# Reading a Nanobody Interface on a YdeI/OmpD-Associated Protein

The target was a bacterial protein of the bacteriocin-protection, YdeI or OmpD-associated family; the sequence may have covered only one of its domains. The binder was a nanobody, a single antibody domain of 117 residues that meets its target mainly through three loops. Both chains were numbered sequentially from their first residue, so the nanobody numbers do not follow an antibody scheme.

Target sequence: MRHNLDEARLLYVTNRDDWRNWLEQHYRSEREVWLVYYKKHTGKLRISYNDAVEEALCFGWIDSIVKSIDGDSYAQRFSVRNPKTAYSQANKERLKALIQQGKVVEEVLVTLGNLAEEQFEIPSDILEALKANAKAWENFQELSEPYIRVRIAFIAAARKRPAEFEKRLRYFIEMTEKNKRFGFGGIEKVWESPSPSSLVP

Starting nanobody sequence: QVQLQESGGGLVEAGGSLRLSCLGSGLIGIIVEMGWFRQAPGKEREFVASIIIVDEDTNYADSVKGRFTISRDNAKNTVYLQMSSLKPEDTAVYYCAGMNSDLEPVWGQGTQVTVSS

Co-folded model of the target and the binder:
Amino acid sequence: MRHNLDEARLLYVTNRDDWRNWLEQHYRSEREVWLVYYKKHTGKLRISYNDAVEEALCFGWIDSIVKSIDGDSYAQRFSVRNPKTAYSQANKERLKALIQQGKVVEEVLVTLGNLAEEQFEIPSDILEALKANAKAWENFQELSEPYIRVRIAFIAAARKRPAEFEKRLRYFIEMTEKNKRFGFGGIEKVWESPSPSSLVP
Amino acid sequence: QVQLQESGGGLVEAGGSLRLSCLGSGLIGIIVEMGWFRQAPGKEREFVASIIIVDEDTNYADSVKGRFTISRDNAKNTVYLQMSSLKPEDTAVYYCAGMNSDLEPVWGQGTQVTVSS
Repeated sequence: MRHNLDEARLLYVTNRDDWRNWLEQHYRSEREVWLVYYKKHTGKLRISYNDAVEEALCFGWIDSIVKSIDGDSYAQRFSVRNPKTAYSQANKERLKALIQQGKVVEEVLVTLGNLAEEQFEIPSDILEALKANAKAWENFQELSEPYIRVRIAFIAAARKRPAEFEKRLRYFIEMTEKNKRFGFGGIEKVWESPSPSSLVP
Repeated sequence: QVQLQESGGGLVEAGGSLRLSCLGSGLIGIIVEMGWFRQAPGKEREFVASIIIVDEDTNYADSVKGRFTISRDNAKNTVYLQMSSLKPEDTAVYYCAGMNSDLEPVWGQGTQVTVSS
């Protein structure tokens, strides 16, 4: 099945510097672009998905959907972010690191307030459930702060669906008790830090 | 919403092969990574394999490296787990999972794989 990309703007870049250069020149004048990702069998180079997402955020752009172009390639949509939409916790964590690297352009930076100093509070019921499992609590304290914030935000997002909330909480506690990460480790690579208290990315 | 449906589970002899399928539907275009977990009786769910959709970067648990291969069929929105050299220790319910760029997972309902000795 072919995707409806017949007149989409396509851009092929192989590294984050080329993608960033395009964004610097076009982020105010263009509203969307589709990055071409050639499949492995072609042998062509590809920008990493994680790098592409990070550079886009620096310019007030965001990824959305992926579609197949043909048998040799995918297209990943990037577009101007809706300023009325709140940042997800994952994107807040990406932005905190990018701000410290000095990569976020001034136009975007002024819209973010003091994100690096934003307080994150673990809801008391979640915190009490973690403390009630001694091994989970011990292992929890070794987790990076960005990982903690993203996972707690995911659990809390289900609060209006009590059965789903309980399932997410139970699963997180069980994995933490066994000292296992919740996730695949692919797109989560950006959260791996030697120390939660490190001020250097 | 995104829905994931596994298929291909069953009974197989040790040393045999089996291919699991995971069909994605709904807003599947927002899923950026897909993969497999498994849960054996009396044990916790563990990671098996994953693939980042657009750059096809793959990850495997050490226990399955060299025996299992994850792949994707874009025309069908389907991810496969090709399992070979199966062992009784591979007996488990296998779950397909997808993750969006916000690190929010969605799970399938699971398919049983039983490896007889």

Structures and outcomes alike were computed, not measured, so every effect on binding described here is a prediction read from models.

## The site before any replacement

In the starting model, the nanobody's first loop lay near target residues Tyr49, Val66 and Phe184. Its second loop reached a basic patch, where binder Glu56 met target Lys40, while binder Val54 sat among target Tyr37, Tyr49 and Val66. In the third loop, binder Ser101 and Asp102 hydrogen-bonded to target Asp63 and Ser88, and binder Leu103 rested on a nonpolar area that included target Ile187 and Trp191. The site therefore offered aromatic surface, positive charge and polar groups side by side.

Each design below carried one or more replacements and was compared with the reference, the best design up to that point. The starting nanobody was the first reference.

## Design 1: Glu33 to Gln, Leu103 to Asp

Glu33, in the first loop, packed against target Phe184 and Gly186, and its side chain hydrogen-bonded to the backbone of Gly186 and Ile187. Leu103, in the third loop, packed on target Val150, Ile187, Glu188 and Trp191, with a backbone hydrogen bond to Arg151.

The pair scored above the starting design and became the reference. Gln33 kept only the Phe184 contact, and Asp103 lay lightly near Ser88, Ala90 and Phe154. These local losses do not explain the gain. New polar contacts elsewhere may have contributed, including salt bridges from binder Glu44 to target Arg170 and from binder Glu104 to target Arg161. The two replacements were not separated.

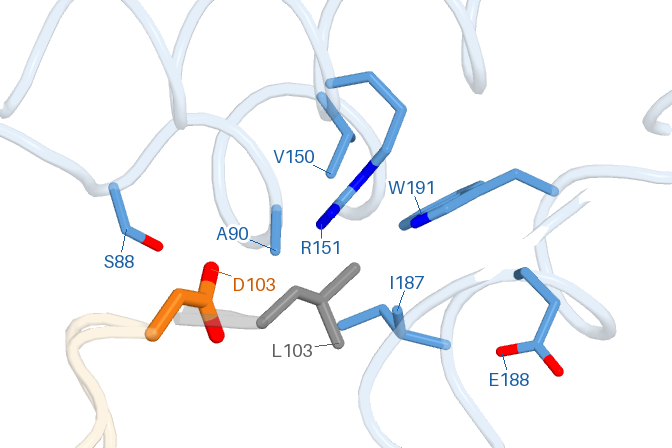
Close-up of Leu103 to Asp, with the old side chain in gray, the new one in orange and target residues, including Val150, Ile187 and Trp191, in blue. Each close-up shows one of several predicted models, with close polar atoms joined by dashes; the text goes by what most predictions agree on, which may be fewer bonds.

## Design 2: Gln33 to Asn, Ile52 to His, Asp103 to Val

In the reference, Gln33 packed on target Phe184, second-loop Ile52 packed on target Tyr49, and Asp103 made only light contact with the target.

This triple replacement scored far below the reference, which stayed in place. The model gave no reliable placement for the nanobody, so there were no new contacts to interpret, and blame could not be divided among the three positions.

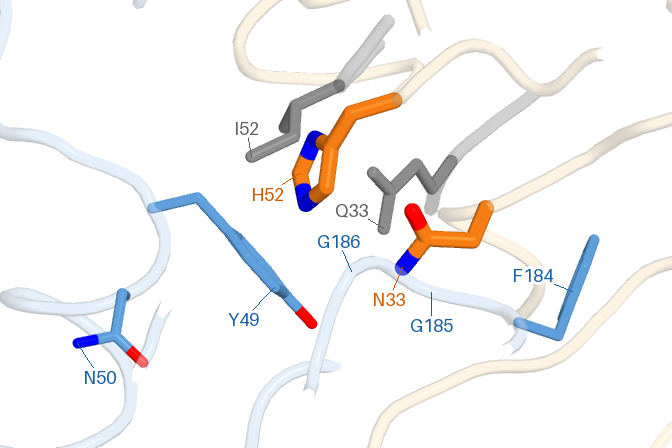
Close-up of Gln33 to Asn and Ile52 to His, with target Tyr49, Phe184 and Gly185 among the residues drawn.

## Design 3: Val32 to Pro

Val32, in the first loop, packed on target Tyr49. Proline is also nonpolar, but its ring makes the backbone more rigid.

The replacement was predicted to stabilize the complex, and this design became the new reference. Pro32 still touched Tyr49 and now also packed on Ser64, Val66 and Gln76. Nearby, binder Ile28 reached target Ile65, and Ile30 formed a backbone-to-backbone hydrogen bond with Val66. A likely reason is that the compact nonpolar ring suited the surface made by Tyr49 and Val66.

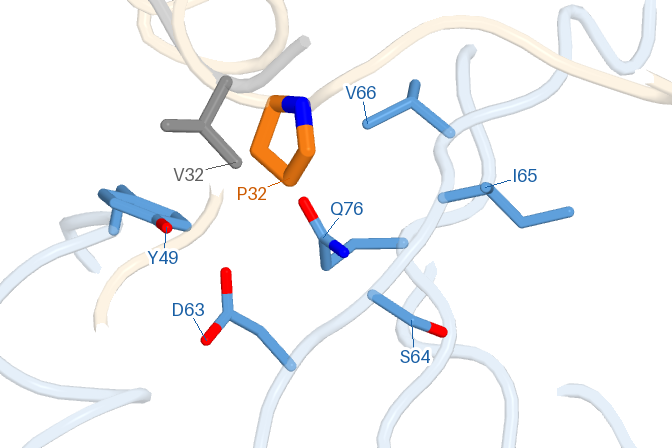
Close-up of Val32 to Pro, with target Tyr49, Ser64, Val66 and Gln76 among the residues drawn.

## Design 4: Ile30 to Val, Asp55 to Leu, Asp102 to Tyr

Ile30 packed on target Val66 and shared a backbone hydrogen bond with it. Asp55, in the second loop, packed on Ser48 and Tyr49, and hydrogen-bonded through its backbone to Arg46 and through its side chain to the backbone of Tyr49. Asp102, in the third loop, formed a salt bridge with Arg81, hydrogen bonds with Ser88 and Asn91, and packing contacts with Ile62 and Tyr87.

Together the replacements scored far below the reference, which was retained. The nanobody took a different pose: Leu55 packed near target Pro146 and Tyr147, and Tyr102 moved to Lys39, Lys40 and Arg46. Leucine cannot make the side-chain hydrogen bond that Asp55 had made, which may have contributed, but the three effects remained mixed.

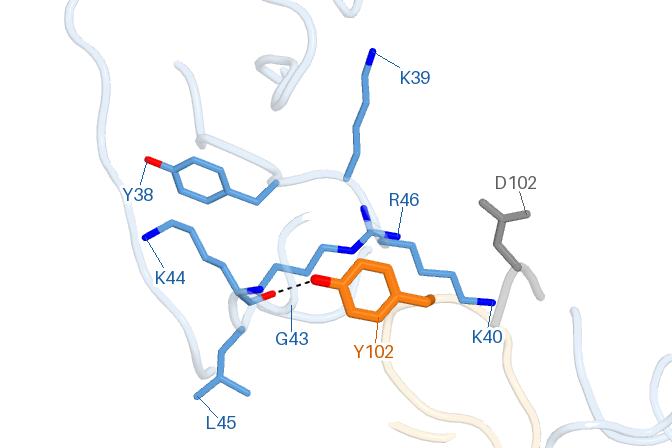
Close-up of Asp102 to Tyr, with the old binder laid onto the new pose and target Lys39, Lys40, Lys44 and Arg46 among the residues drawn.

## Design 5: Ile30 to Leu, Gly98 to Lys, Asp102 to Val

Ile30 and Asp102 began with the contacts just described. Gly98, in the third loop, only grazed target Phe184.

Again the outcome was far worse than the reference, which did not change. Leu30 kept both contacts with Val66, while Lys98 found no steady partner. Val102 packed on Ile62 and made a backbone hydrogen bond to Asn91. The pose shifted, and Gln33 lost Tyr49 and Phe184. Valine's inability to replace aspartate's side-chain hydrogen bonds probably mattered, though Lys98 could have contributed too.

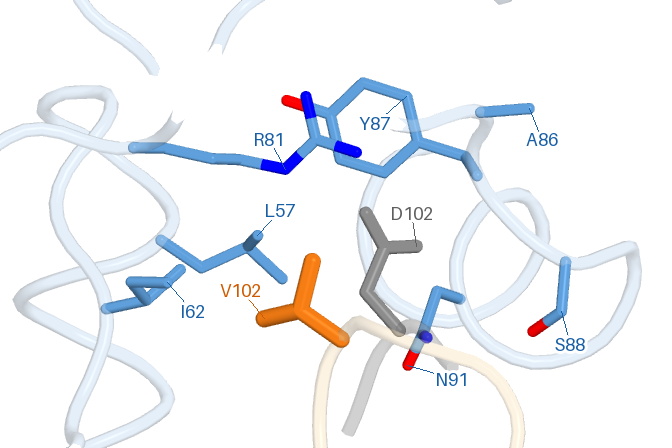
Close-up of Asp102 to Val, with target Ile62, Arg81, Ser88 and Asn91 among the residues drawn.

## Design 6: Ile30 to Arg

Here Ile30, with its packing and backbone hydrogen bond at target Val66, was replaced alone by a long, positively charged residue.

The design was predicted to destabilize the complex by a large margin, and the reference stood. Arg30 kept the backbone bond but packed on target Lys67 instead of Val66. Two positive charges close together offer a plausible reason.

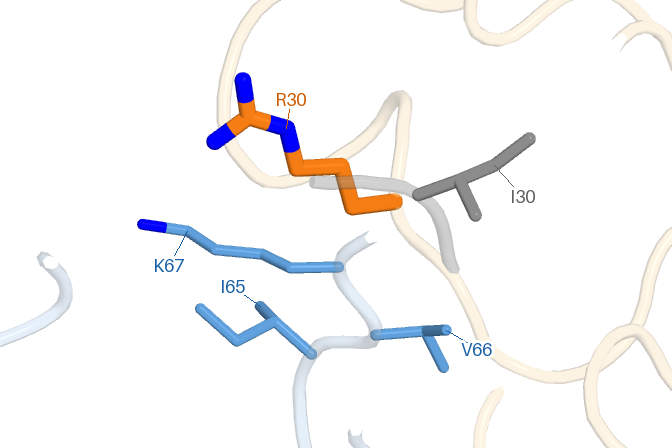
Close-up of Ile30 to Arg, with target Ile65, Val66 and Lys67 drawn.

## Design 7: Asp102 to Asn

This replacement tested Asp102 alone. Asparagine is close to aspartate in size and still polar, but it carries no charge, so it could not keep the salt bridge with target Arg81.

It scored about level with the reference, which was kept. Asn102 hydrogen-bonded to the backbone of Ala86 and Ser88 and to the side chains of Ser88 and Asn91, while also packing on Tyr87 and Ser88. The retained polar contacts may have offset the missing charge.

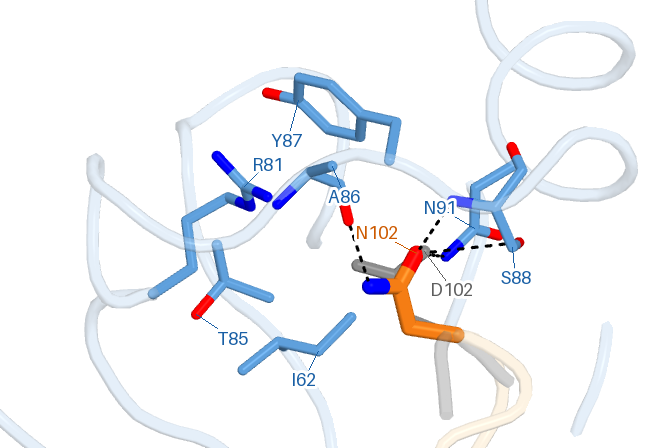
Close-up of Asp102 to Asn, with target Arg81, Ala86, Ser88 and Asn91 among the residues drawn.

## Design 8: Asp55 to Glu, Ser101 to Gly, Asp102 to Pro

Asp55 and Asp102 held the contacts already described. Between the nanobody and the target's core polar groups sat Ser101, whose backbone hydrogen-bonded to Tyr49, Asp63, Ser88 and Asn91. Its side chain hydrogen-bonded to Asp63 and Asn91, and it packed on Val53.

The combination fell far below the reference and was not carried forward. No dependable pose emerged. Neither glycine nor proline has a polar side chain to replace those lost at 101 and 102, a possible cause that the mixture could not confirm.

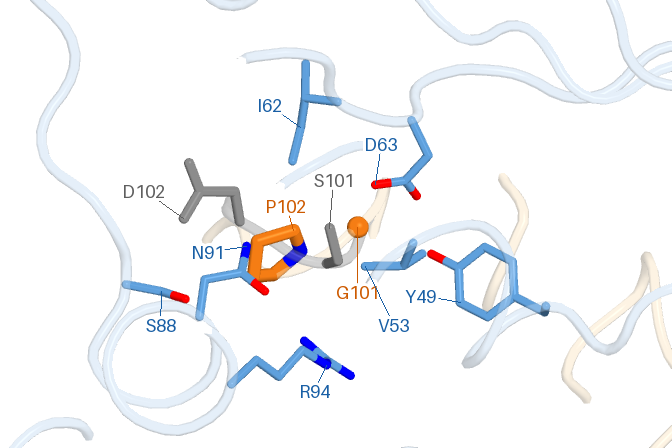
Close-up of Ser101 to Gly and Asp102 to Pro, with the variant laid onto the earlier design's pose and target Asp63, Ser88 and Asn91 among the residues drawn.

## Design 9: Ile28 to Gln

Ile28, in the first loop, packed on target His3 and Ile65 and made a backbone hydrogen bond to Lys67.

The score was about the same, and the reference remained unchanged. Gln28 lost Ile65 but kept His3 and the backbone bond. Those surviving contacts may explain why a polar side chain was tolerated.

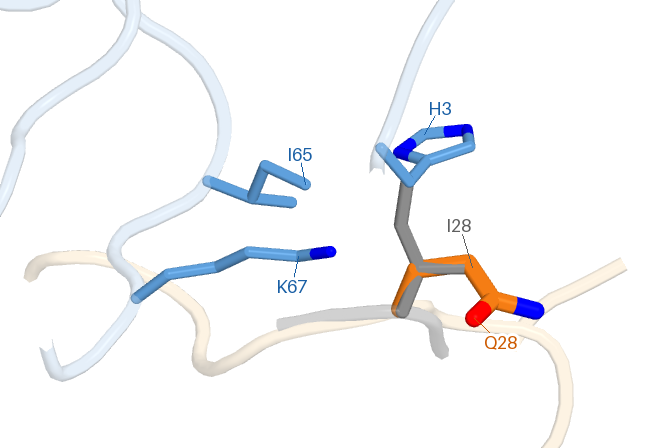
Close-up of Ile28 to Gln, with target His3, Ile65 and Lys67 drawn.

## Design 10: Gly35 to Asp, Gly98 to Ser

Both glycines lay close to target Phe184 with little contact, Gly35 from the first loop and Gly98 from the third.

The pair was predicted to destabilize the complex strongly, leaving the reference in place. Asp35 packed on Phe184, Ser98 made no steady contact, and Gln33 lost Tyr49. A charged group against an aromatic, nonpolar ring may have been a poor match, but the contacts alone hardly account for so large a drop.

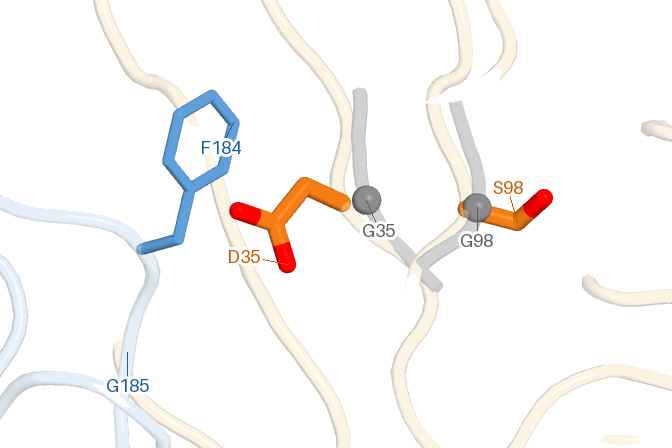
Close-up of Gly35 to Asp and Gly98 to Ser, with target Phe184 and Gly185 drawn.

## Design 11: Glu56 to Arg

Glu56, in the second loop, packed on target Lys39, Lys40 and Tyr74. It formed a salt bridge with Arg46 and hydrogen bonds to Lys40 through both its backbone and its side chain.

Reversing its charge put the design far below the reference, which stayed. Arg56 made only slight contact with Lys40 and Arg46, and neighboring contacts from Val54, Asp55 and Asn74 were lost. Repulsion between positive charges is the likely reason.

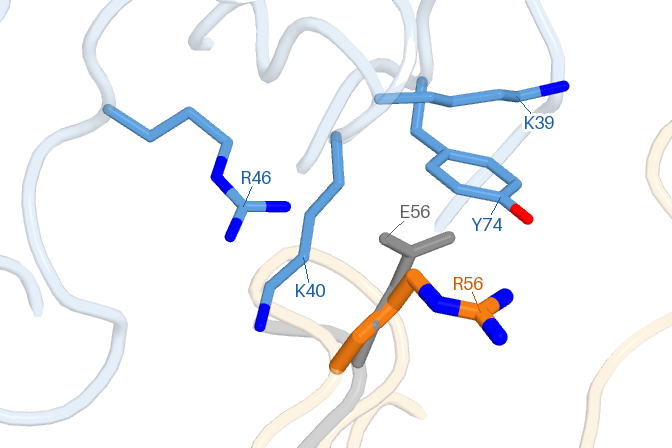
Close-up of Glu56 to Arg, with target Lys39, Lys40, Arg46 and Tyr74 drawn.

## Design 12: Gly29 to Pro, Ser101 to Arg

Gly29, in the first loop, lightly touched target Ile65, Val66 and Lys67. Ser101 still held its hydrogen-bond network around Asp63 and Asn91.

This design scored below the reference, a plain loss, and was set aside. Pro29 packed on Ile65 and gained a backbone hydrogen bond with Val66. Arg101 packed on Ile62 and Asp63 and bonded to the backbone of Asp63, but most of serine's network disappeared as the pose shifted. Arginine's bulk may have been responsible, although the effect of Pro29 was not isolated.

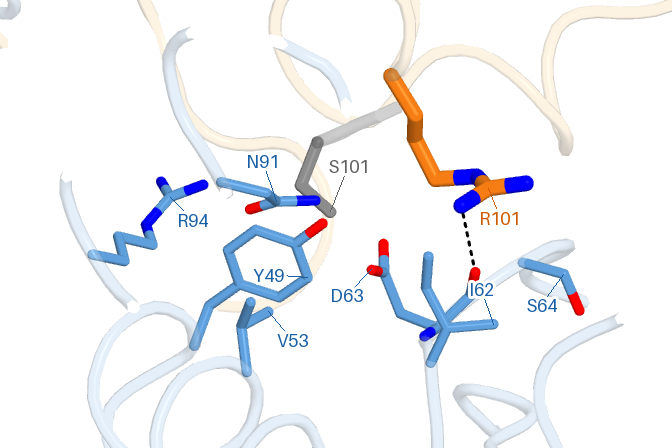
Close-up of Ser101 to Arg, with target Val53, Ile62, Asp63 and Asn91 among the residues drawn.

## Design 13: Ser101 to Asp

Now Ser101 was replaced alone, by a larger and negatively charged residue beside target Asp63.

The result was far worse, and the reference held. The model settled on no reliable pose, so no new contacts could be read. Repulsion between the two acidic side chains is a reasonable inference.

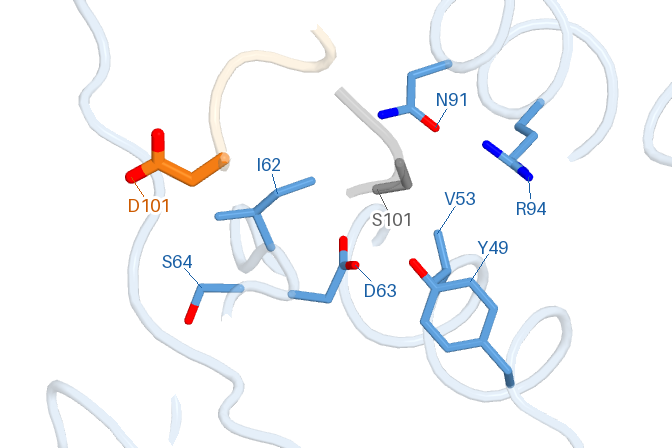
Close-up of Ser101 to Asp, with the variant laid onto the earlier design's pose and target Val53, Asp63 and Asn91 among the residues drawn.

## Design 14: Asp55 to Asn, Ser101 to Phe, Pro105 to Ser

Asp55 and Ser101 kept their earlier roles in the reference, while third-loop Pro105 packed on target Phe154.

The triple replacement scored far below the reference, which was retained, and again lacked a trustworthy pose. Phenylalanine is bulky and cannot make serine's side-chain hydrogen bonds, which may have hurt, but the other two changes could not be excluded.

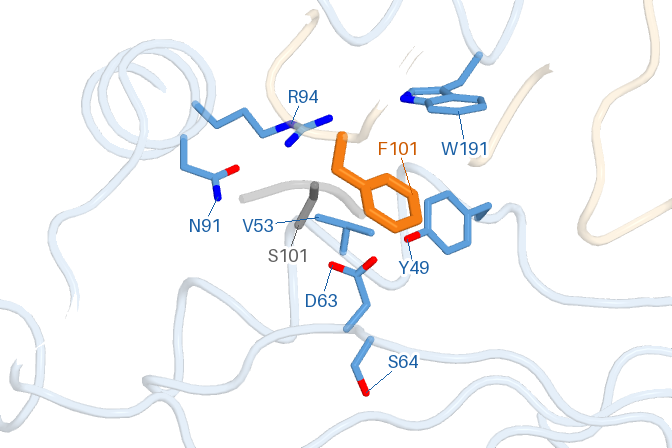
Close-up of Ser101 to Phe, with target Val53, Asp63, Asn91 and Trp191 among the residues drawn.

## Design 15: Val54 to Phe

Val54, in the second loop, packed among target Tyr37, Tyr49, Val66 and Tyr74, and its backbone hydrogen-bonded to Arg46.

The larger side chain was predicted to destabilize the complex greatly, so the reference did not change. Phe54 kept only Tyr37. The simplest inference is that the space fitted valine but not a full aromatic ring.

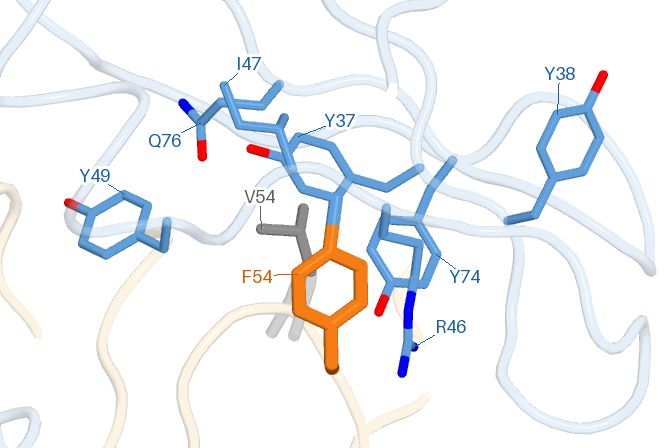
Close-up of Val54 to Phe, with target Tyr37, Arg46, Tyr49 and Tyr74 among the residues drawn.

## Design 16: Gly29 to Ser, Ala97 to Lys, Asp102 to Asn

Gly29 had its light contacts near target Ile65, Ala97 in the third loop packed on target Phe184, and Asp102 held its salt bridge and hydrogen bonds.

The trio scored above the reference and replaced it. Ser29 packed on Ile65 and Lys67, Lys97 stayed on Phe184, and Asn102 repeated the contacts seen in Design 7. Since Asn102 alone had made little difference, the gain may have come from Ser29, Lys97 or the combination; no design separated them.

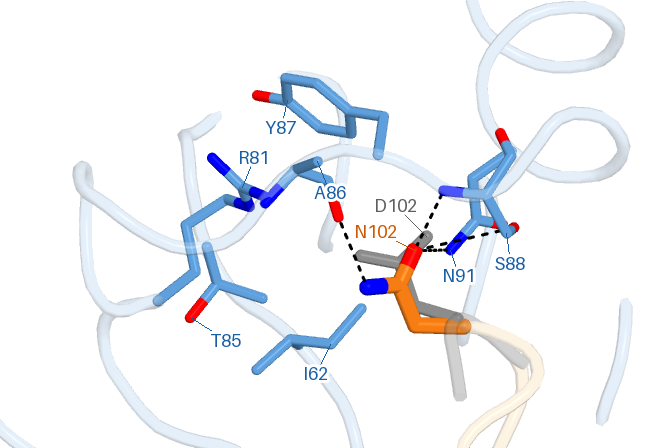
Close-up of Asp102 to Asn, with target Arg81, Ala86, Tyr87, Ser88 and Asn91 among the residues drawn.

## Design 17: Ile53 to Leu, Glu56 to Lys

Ile53, in the second loop, packed on target Tyr74. Glu56 packed on Lys40, hydrogen-bonded to its backbone and formed a salt bridge with Arg46.

The pair fell far below the reference and was not adopted. Leu53 had no steady contact, and Lys56 made only light contact with Arg46 and Tyr74. Positive charge was again placed in a basic patch, a likely cause, although Leu53 may have added to the loss.

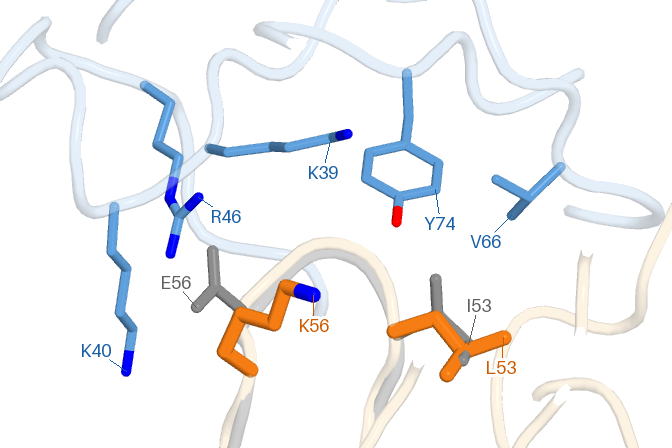
Close-up of Ile53 to Leu and Glu56 to Lys, with target Lys40, Arg46 and Tyr74 among the residues drawn.

## The final design

The best design overall was Design 16. It carried Ser29, Pro32, Gln33, Lys97, Asn102 and Asp103, and was predicted to form a far more stable complex than the starting nanobody.

Final nanobody sequence: QVQLQESGGGLVEAGGSLRLSCLGSGLISIIPQMGWFRQAPGKEREFVASIIIVDEDTNYADSVKGRFTISRDNAKNTVYLQMSSLKPEDTAVYYCKGMNSNDEPVWGQGTQVTVSS

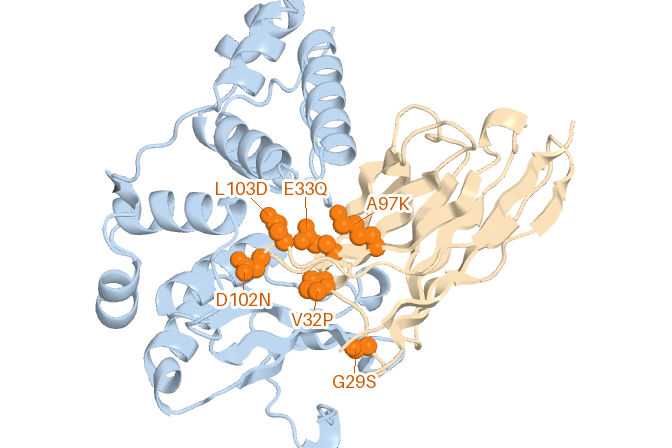
The whole final complex, with the target in pale blue, the binder in pale orange and the side chains that differ from the start shown as orange spheres.

## What this target wants from a binder

The predictions favored a small polar residue at the center of the third loop. Ser101 joined target Asp63 and Asn91, and aspartate failed there alone; glycine, arginine and phenylalanine appeared only in losing combinations. Next to it, position 102 favored a side chain able to hydrogen-bond near Ser88 and Asn91. Aspartate and asparagine served about equally, so the negative charge did not seem essential.

In the second loop, the predictions favored an acidic residue at 56, facing Lys40 and Arg46, and argued against positive charge. They also favored compact, nonpolar valine at 54, among the tyrosines. Asp55 made useful-looking contacts, but its replacements were never tested alone.

In the first loop, nonpolar residues suited positions 30 and 32: proline helped at 32, while arginine at 30 brought a large loss. Position 28 tolerated either isoleucine or glutamine. The predictions gave reason for caution in replacing Gly35 and Gly98 near Phe184, though neither was tested alone. Gln33 with Asp103, and Ser29 with Lys97, belonged to improved combinations, so their separate value remained open.